The starting design is a 64-residue minibinder that rests its first helix and its C-terminal end against a helical surface of the target, a DUF336-domain-containing protein from Pleosporales.

Target sequence: MPGRPTAATVTVSQPTLTLSGARIALAAAEQHAKTISTPMNIAIVDSHCHLLAFHRMDGAKITSINIALDKAFTAAGHRVPTSTYRENVWPGGPAFGLGNTNGGRFCTIGGGVPILDEEGKVLGAIGCSTGTPAQDEAVANAGKNAVLELIRAEKEKVIEEEKVEERKTAKRRRINGTHKPLESTIVEKITA

Starting binder: MDDYEILYIVLYAKLRELKNKGSDDPKDQKEIKRLRRILKKMKEYYDSNGNDSDTMNLLVKRLF

Backbone model:
């Protein structure tokens, strides 16, 4: 079974955003940026902070290119929206100085969001910049939400396919004179 | 996927998101109606410009 942990695990399998996922996220973010008439720099990274895709929309600020890249880096690395830090990174706050870490790449300006699975594992992140921090984050969330909707749709299809297969298996057992309590079969699938 | 297909998928995902939200918000309901109109026109245009009429349907079925 490829990817299954053994008794002594020194590696793990980790899902991450693909280029196809990044293209969908990028297009969704651009569509939202158009609806609010605010052209954006949009950066999409995978779970290891490797850049997957980047667009600068016409009119997006040149000086915001690296800011978008740093927001994506920060969101993927720290697993929270870059807007989270708030007053904690102000002078006197417990995280003052955070923006000087990572070679100055750590960004605490809103507009970077992680893309997390249901278990909280990072699949990637989106960083957007040129507008206000709130506009930047809304654009980034539009990209994130498109990816999450596709993931949700895939899970719904898998669950429905499992229900159909369970009904087929139960019918075959009764027709052939073989009977297994349906309750025990369902419990095993639910707890697996 | 080409750019047209990606945009269609993005708008379809947004429509699905709004419907799953279940909101009675008039702004959301207005957006749902708008997206349905846009997606219908995009599908009609796609089909009328020499594309296989099943291609978009199969793409949506694979992803959603």

The binder's Met1, Asp3 and Ile6 gather around target Arg23, while Val10 lies on target Ile24, Ala27 and Ala28. Further along helix 1, Ala13, Arg16 and Asn20 meet target Glu149. At the far end, Leu63 and Phe64 cover target Leu150.

Nothing here is measured in a lab: the structures are computed, and every outcome rests on a prediction model's score for the interface. Each step mutates the template, the best binder so far, which changes only when a variant outscores it.

Problem: Binder Leu11 grazes target Gln31, Leu63 rests on Leu150, and Phe64 covers Leu150 and Ala153. What does L11M/L63I/F64R do?

Solution: The variant is far inferior by the score. The model cannot place it with confidence, so there are no contacts to explain the drop or single out a mutation.

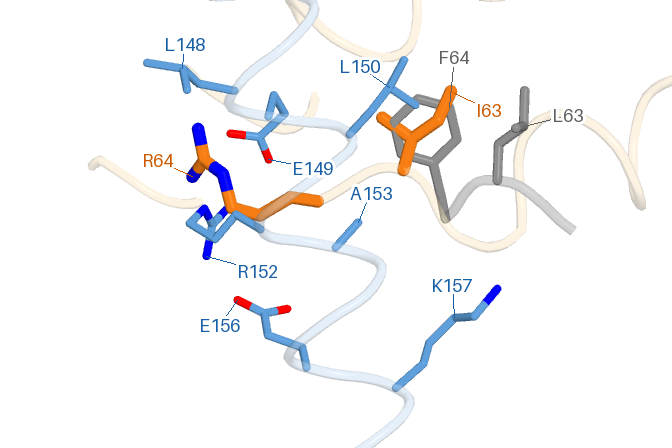
F64R and L63I, overlaid on the earlier pose near target Leu150, Ala153 and Lys157, with old side chains gray, new ones orange and target residues blue. These views use one predicted model apiece and draw its polar contacts as dashes; only those that persist from model to model count as bonds in the text.

Problem: Binder Ile6 lies against target Arg23, and Leu63 and Phe64 share Leu150. How does I6A/L63F/F64L fare?

Solution: It is predicted to bind much worse and has no reliable pose. Trimming Ile6 while reshaping the tail may disturb both ends of the interface.

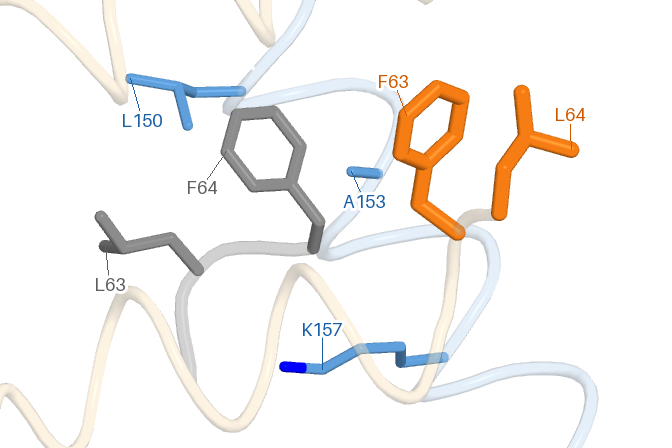
F64L and L63F, overlaid on the earlier pose beside target Leu150, Ala153 and Lys157.

Problem: The backbone of binder Met1 hydrogen-bonds to target Arg23, and Phe64 sits on Leu150 and Ala153. What follows from M1L/F64W?

Solution: The score falls steeply, and the binder's placement is uncertain. Both mutations preserve hydrophobic character, so shape may matter, but no contacts are available to check this.

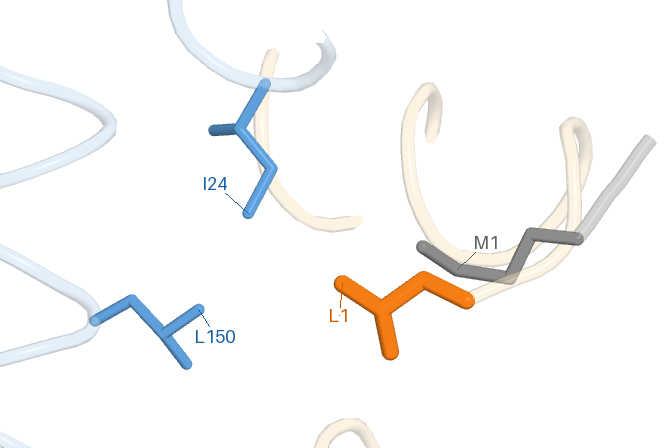
M1L with target Ile24 and Leu150.

Problem: With binder Leu11 at the edge of target Gln31 and Phe64 on Leu150 and Ala153, what is the effect of L11F/F64R?

Solution: The score is about level, and the starting design remains the template. Phe11 leans on target Gln31, while Arg64 finds no lasting partner. Binder Ile9 and Ala13 reach Leu150, but the backbone hydrogen bonds to Lys157 disappear. Gains plausibly offset losses, and Phe64 is dispensable in this setting.

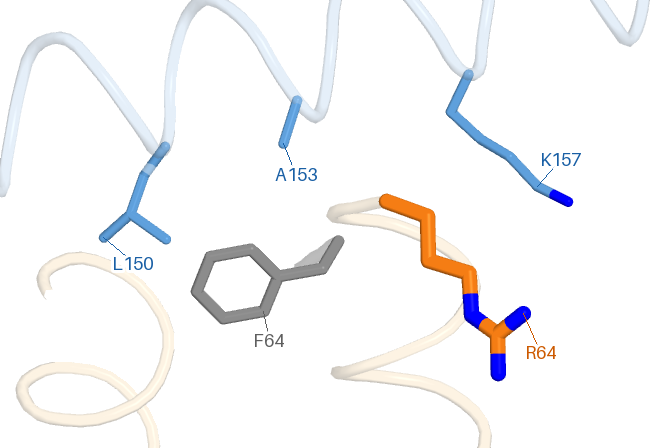
F64R with target Leu150, Ala153 and Lys157.

Problem: Binder Leu11 brushes target Gln31, and Leu63 contacts Leu150. What happens with L11D/L63N?

Solution: Predicted binding is much worse, with no trustworthy pose. Replacing two leucines with polar residues could cost hydrophobic packing at the interface or within the binder.

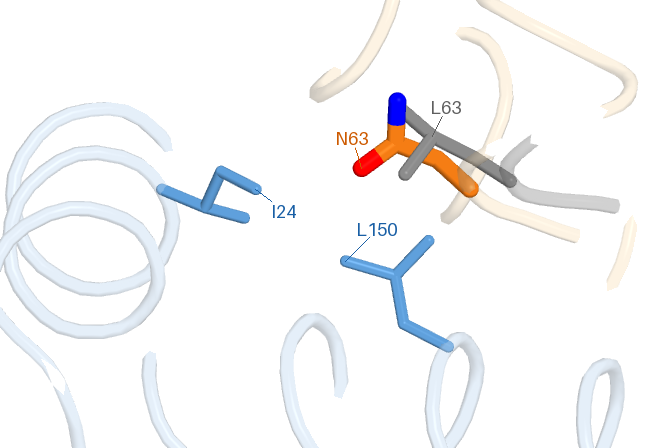
L63N, overlaid on the earlier pose with target Ile24 and Leu150.

Problem: Binder Tyr12 has no stable contact, Ala13 touches target Glu149, and Asn20 hydrogen-bonds to Glu149 and Arg152. How does Y12F/A13S/N20R compare?

Solution: It is superior by the score and becomes the template. Arg20 forms a salt bridge with target Glu149 and lies against Arg152, despite their like charges. Ser13 hydrogen-bonds to the backbone of Ala146, binder Ile9 reaches Leu150, and Phe12 stays unengaged. The new polar pairings probably help, though their shares cannot be separated.

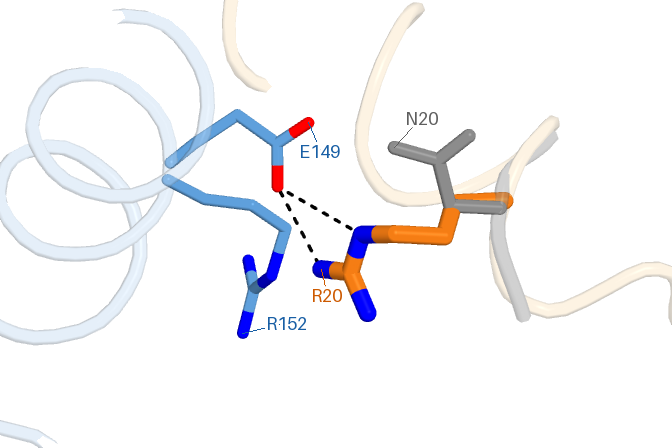
N20R with target Glu149 and Arg152.

Problem: Binder Ile6 rests on target Arg23 and Leu7 on Gln31, while Leu63 now only skims Leu150, Ala153 and Lys157. What comes of I6V/L7P/L63K?

Solution: This variant is predicted to bind far worse. The pose shifts, Val6 moves onto target Ala27, and neither Pro7 nor Lys63 holds a contact. Binder Met1 and Asp3 lose their bonds to target Arg23. Proline cannot donate a backbone hydrogen bond, so it may distort helix 1.

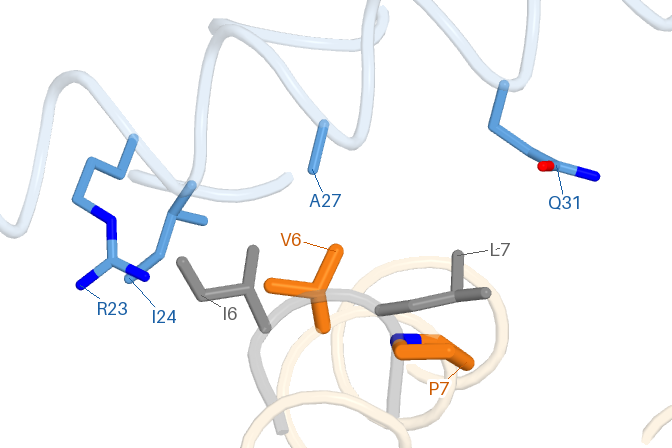
I6V and L7P with target Arg23, Ile24, Ala27 and Gln31.

Problem: Binder Asp2 grazes target Arg23, Arg16 touches Ala153 and forms salt bridges with Glu149 and Glu156, and Asp54 has no regular partner. What does D2S/R16K/D54Y do?

Solution: The result is far superior by the score, and all three mutations enter the template. In a shifted pose, Tyr54 lies on target Glu154 and hydrogen-bonds to it and Lys157, while binder Leu58 reaches Ala153. Ser2 still grazes target Arg23, and Lys16 touches Glu149 without a salt bridge. A firmer seat for helix 3 may outweigh the lost charge pairs.

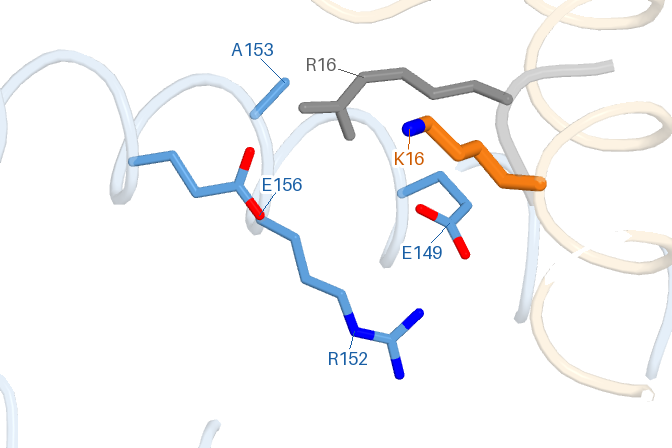
R16K with target Glu149, Arg152, Ala153 and Glu156.

Problem: Binder Ile9 touches target Ile24, Arg20 pairs with Glu149, and Leu58 lies across Ala153, Glu154 and Lys157. How does I9H/R20I/L58Y fare?

Solution: By the score it is much inferior. The binder shifts, with His9 on target Ile24 and Leu150, Tyr58 on Glu149, Ala153 and Glu156, and Ile20 out of contact. Binder Val10 leaves target Ala27 and Ala28. Losing the salt bridge and enlarging position 58 could each displace helix 1.

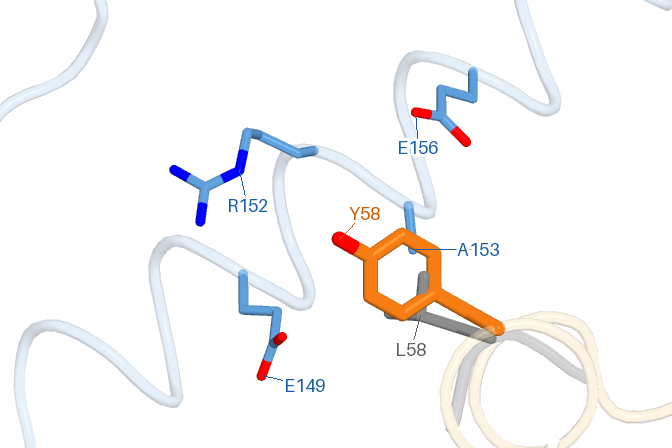
L58Y with target Glu149, Arg152, Ala153 and Glu156, the old binder overlaid on the new pose.

Problem: Binder Ile9 sits on target Ile24, and Tyr54 hydrogen-bonds to Glu154 and Lys157. What is the effect of I9V/Y54D?

Solution: Much weaker binding is predicted. Val9 keeps target Ile24 and adds Leu150, but Asp54 holds nothing. The pose moves, returning binder Phe64 to Leu150 and Ala153. This suggests that Tyr54 supports the template's pose, although I9V may contribute to the drop.

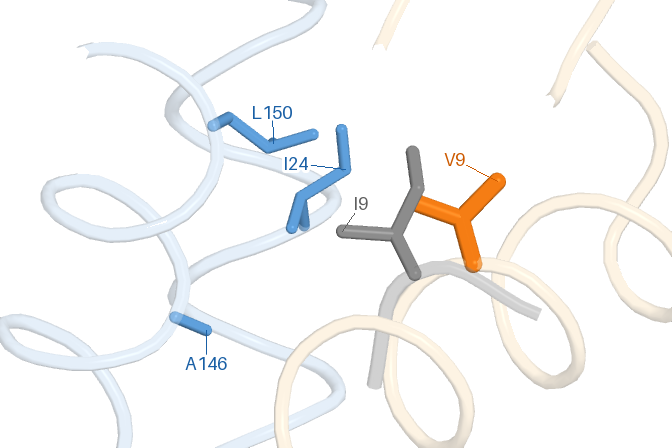
I9V with target Ile24, Ala146 and Leu150.

Problem: Neither Glu17 nor Lys19 of the binder has a persistent target contact. What happens with E17S/K19Q?

Solution: The variant is predicted to bind better and takes over as the template. Neither new side chain engages the target. Binder Tyr54 gains packing against Lys157, and Leu59 leaves Leu150. These small changes do not clearly explain the gain, which may be indirect.

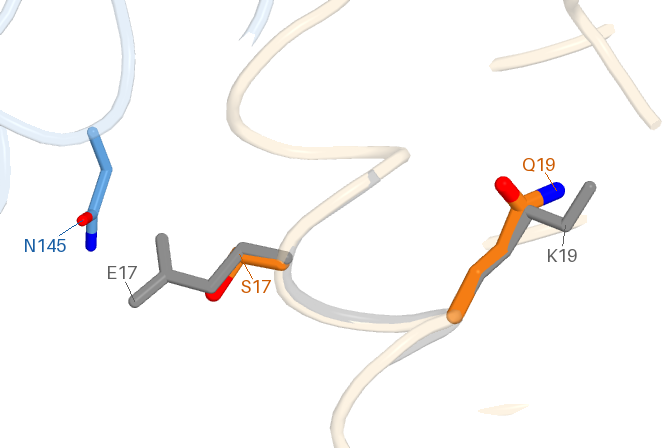
E17S and K19Q with target Asn145.

Problem: Binder Phe12 now lies on target Glu149, and Lys14 brushes Gln31. How does F12V/K14D compare?

Solution: It is inferior by the score. Val12 hardly reaches Glu149, and Asp14 still only brushes target Gln31. Binder Ser13 trades its Glu149 contact for a hydrogen bond to the Ala146 backbone, while Tyr54 and Arg62 lose some packing. The smaller side chain at position 12 may loosen the fit, though the charge reversal could also matter.

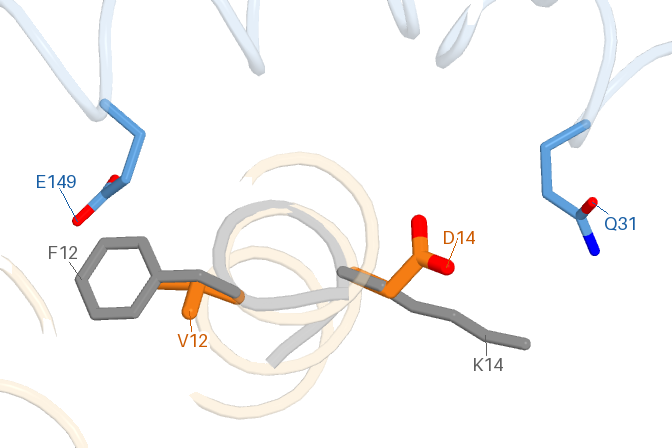
K14D and F12V with target Gln31 and Glu149.

Problem: Binder Ser13 touches target Ala146 and Glu149, Arg34 has no stable target contact, and Tyr54 engages Glu154 and Lys157. What follows from S13A/R34E/Y54E?

Solution: Predicted binding drops sharply. Ala13 retains only Glu149, and neither glutamate finds a partner. As the pose shifts, binder Met1 leaves target Ile24 and Phe12 leaves Glu149. Removing the tyrosine is a plausible cause, since glutamate lacks its ring and could be repelled by Glu154.

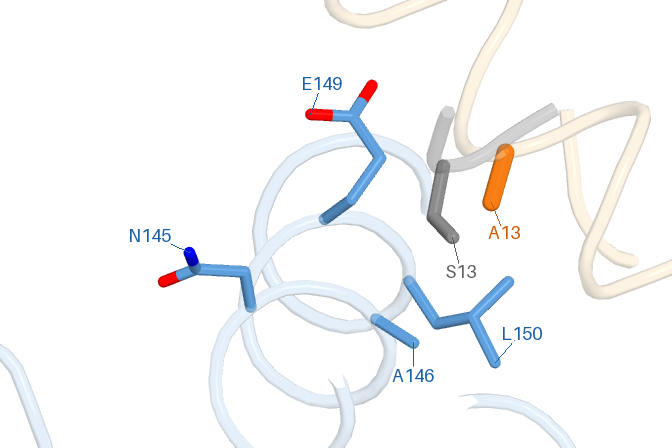
S13A with target Asn145, Ala146, Glu149 and Leu150.

Problem: Binder Phe12 rests on target Glu149, and Arg20 forms a salt bridge with it. What does F12M/R20F do?

Solution: The variant is far inferior by the score and cannot be placed reliably. Two partners of Glu149 change together, and phenylalanine cannot supply the charge pairing, which may account for the loss.

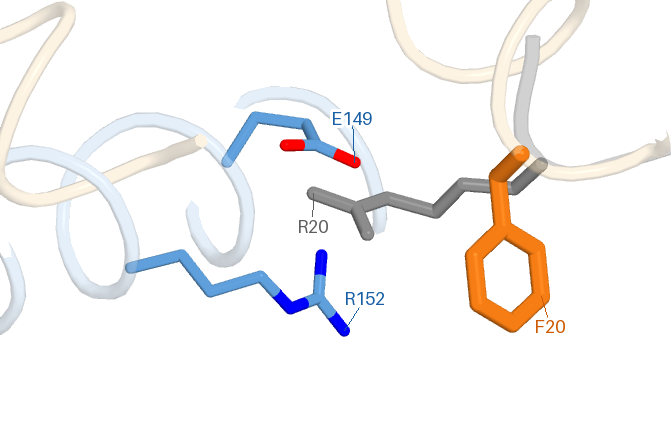
R20F, overlaid on the earlier pose beside target Glu149 and Arg152.

Problem: Binder Phe12, Lys16 and Arg20 all meet target Glu149. What comes of F12Y/K16Y/R20G?

Solution: The prediction is for much worse binding. Tyr16 keeps contact with Glu149, but Tyr12 and Gly20 have no lasting partners. Binder Arg62 pairs with Glu149 and gives up its packing on Lys157. Glycine both removes the original salt bridge and tends to destabilize helices, so it is a likely contributor.

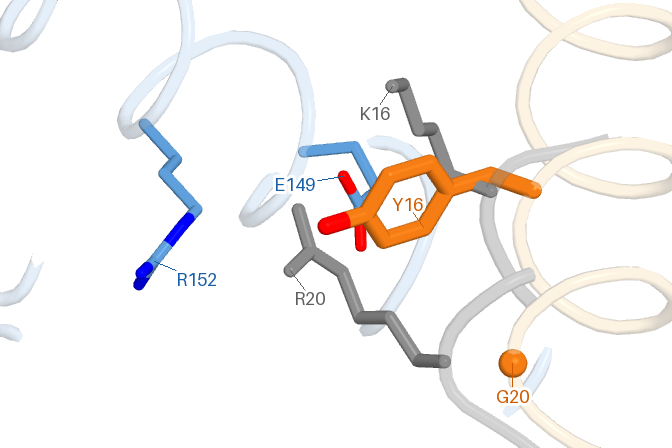
R20G and K16Y with target Glu149 and Arg152.

Problem: Binder Ile6 covers target Arg23 and Ile24, Lys14 skims Gln31, and Arg20 spans Glu149 and Arg152. How does I6M/K14F/R20A fare?

Solution: It falls far below the template by the score, with no dependable pose. Alanine cannot replace the salt bridge, but the other mutations may also be responsible.

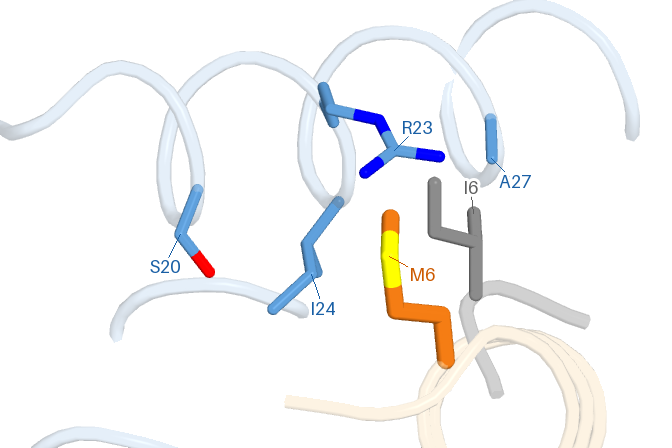
I6M with target Ser20, Arg23, Ile24 and Ala27.

Problem: Binder Leu58 and Arg62 both lie on target Ala153 and Lys157, and Arg62 forms salt bridges with Glu156 and Glu160. What is the effect of L58Q/R62M?

Solution: Binding is predicted to be far worse. Gln58 loses contact, and Met62 makes only a backbone hydrogen bond to Lys157. The pose shifts, and helix 1 loses contacts with target Ile24, Gln31 and Glu149. Helix 3's packing and charge pairs therefore seem to help position the whole binder.

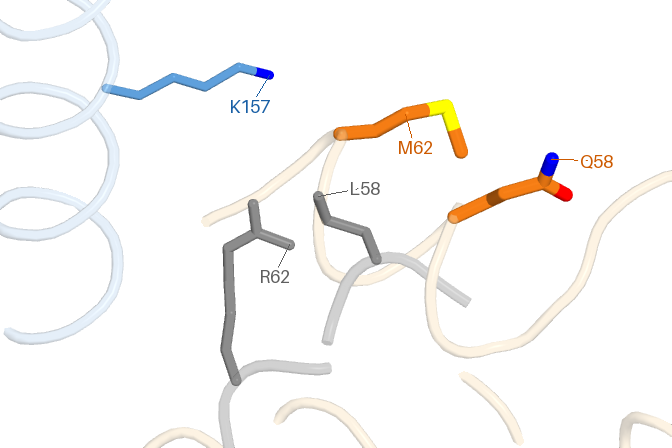
R62M and L58Q with target Lys157, the old binder overlaid on the new pose.

Problem: Binder Lys16 and Arg20 contact target Glu149, while Tyr54 engages Glu154 and Lys157. What happens with K16M/R20K/Y54E?

Solution: The score declines steeply. Met16 still touches Glu149, but Lys20 makes no steady contact despite its positive charge. Glu54 forms a salt bridge with Lys157 but no longer holds Glu154. Charge alone appears a poor substitute for arginine's reach and tyrosine's ring, though their effects are not separated here.

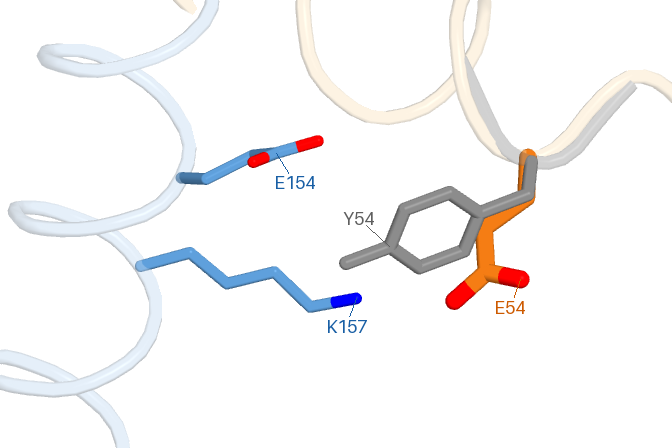
Y54E with target Glu154 and Lys157.

The best design overall carries D2S/Y12F/A13S/R16K/E17S/K19Q/N20R/D54Y. It is far superior to the start by the score, and its interface is predicted with confidence.

Final binder: MSDYEILYIVLFSKLKSLQRKGSDDPKDQKEIKRLRRILKKMKEYYDSNGNDSYTMNLLVKRLF

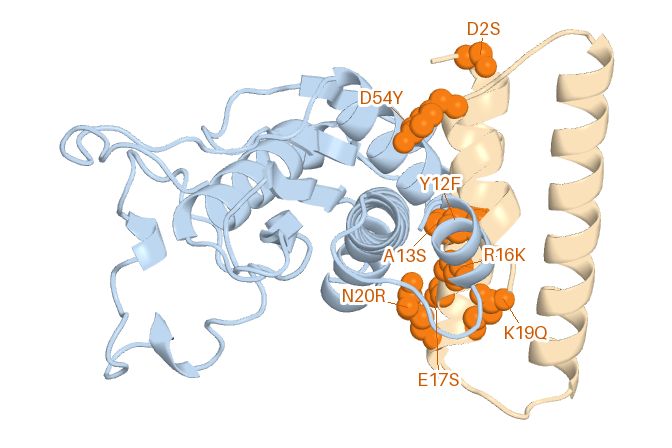
The whole final complex, with the target pale blue, the binder pale orange and side chains that differ from the start as orange spheres.

The predictions favor a binder that holds three neighboring patches, although no mutation was tested alone. At the first, binder Met1, Ile6, Ile9 and Val10 provide hydrophobic cover across target Arg23, Ile24, Ala27 and Ala28, and acidic Asp3 pairs with Arg23. At the second, target Glu149 is best met by aromatic Phe12, small Ser13, Lys16 and the long, positive Arg20. At the third, helix 3 offers Tyr54 for packing and hydrogen bonds at target Glu154 and Lys157, aliphatic Leu58 for Ala153, and Arg62 for Glu156 and Glu160.

The predictions disfavor variants that replace Arg20, even with lysine, put an acid at position 54, exchange Leu58 for a bulky or polar residue, or introduce proline into helix 1. Every variant that alters Leu63 also scores far lower, so it is safer kept, even though it makes no steady target contact in the final pose.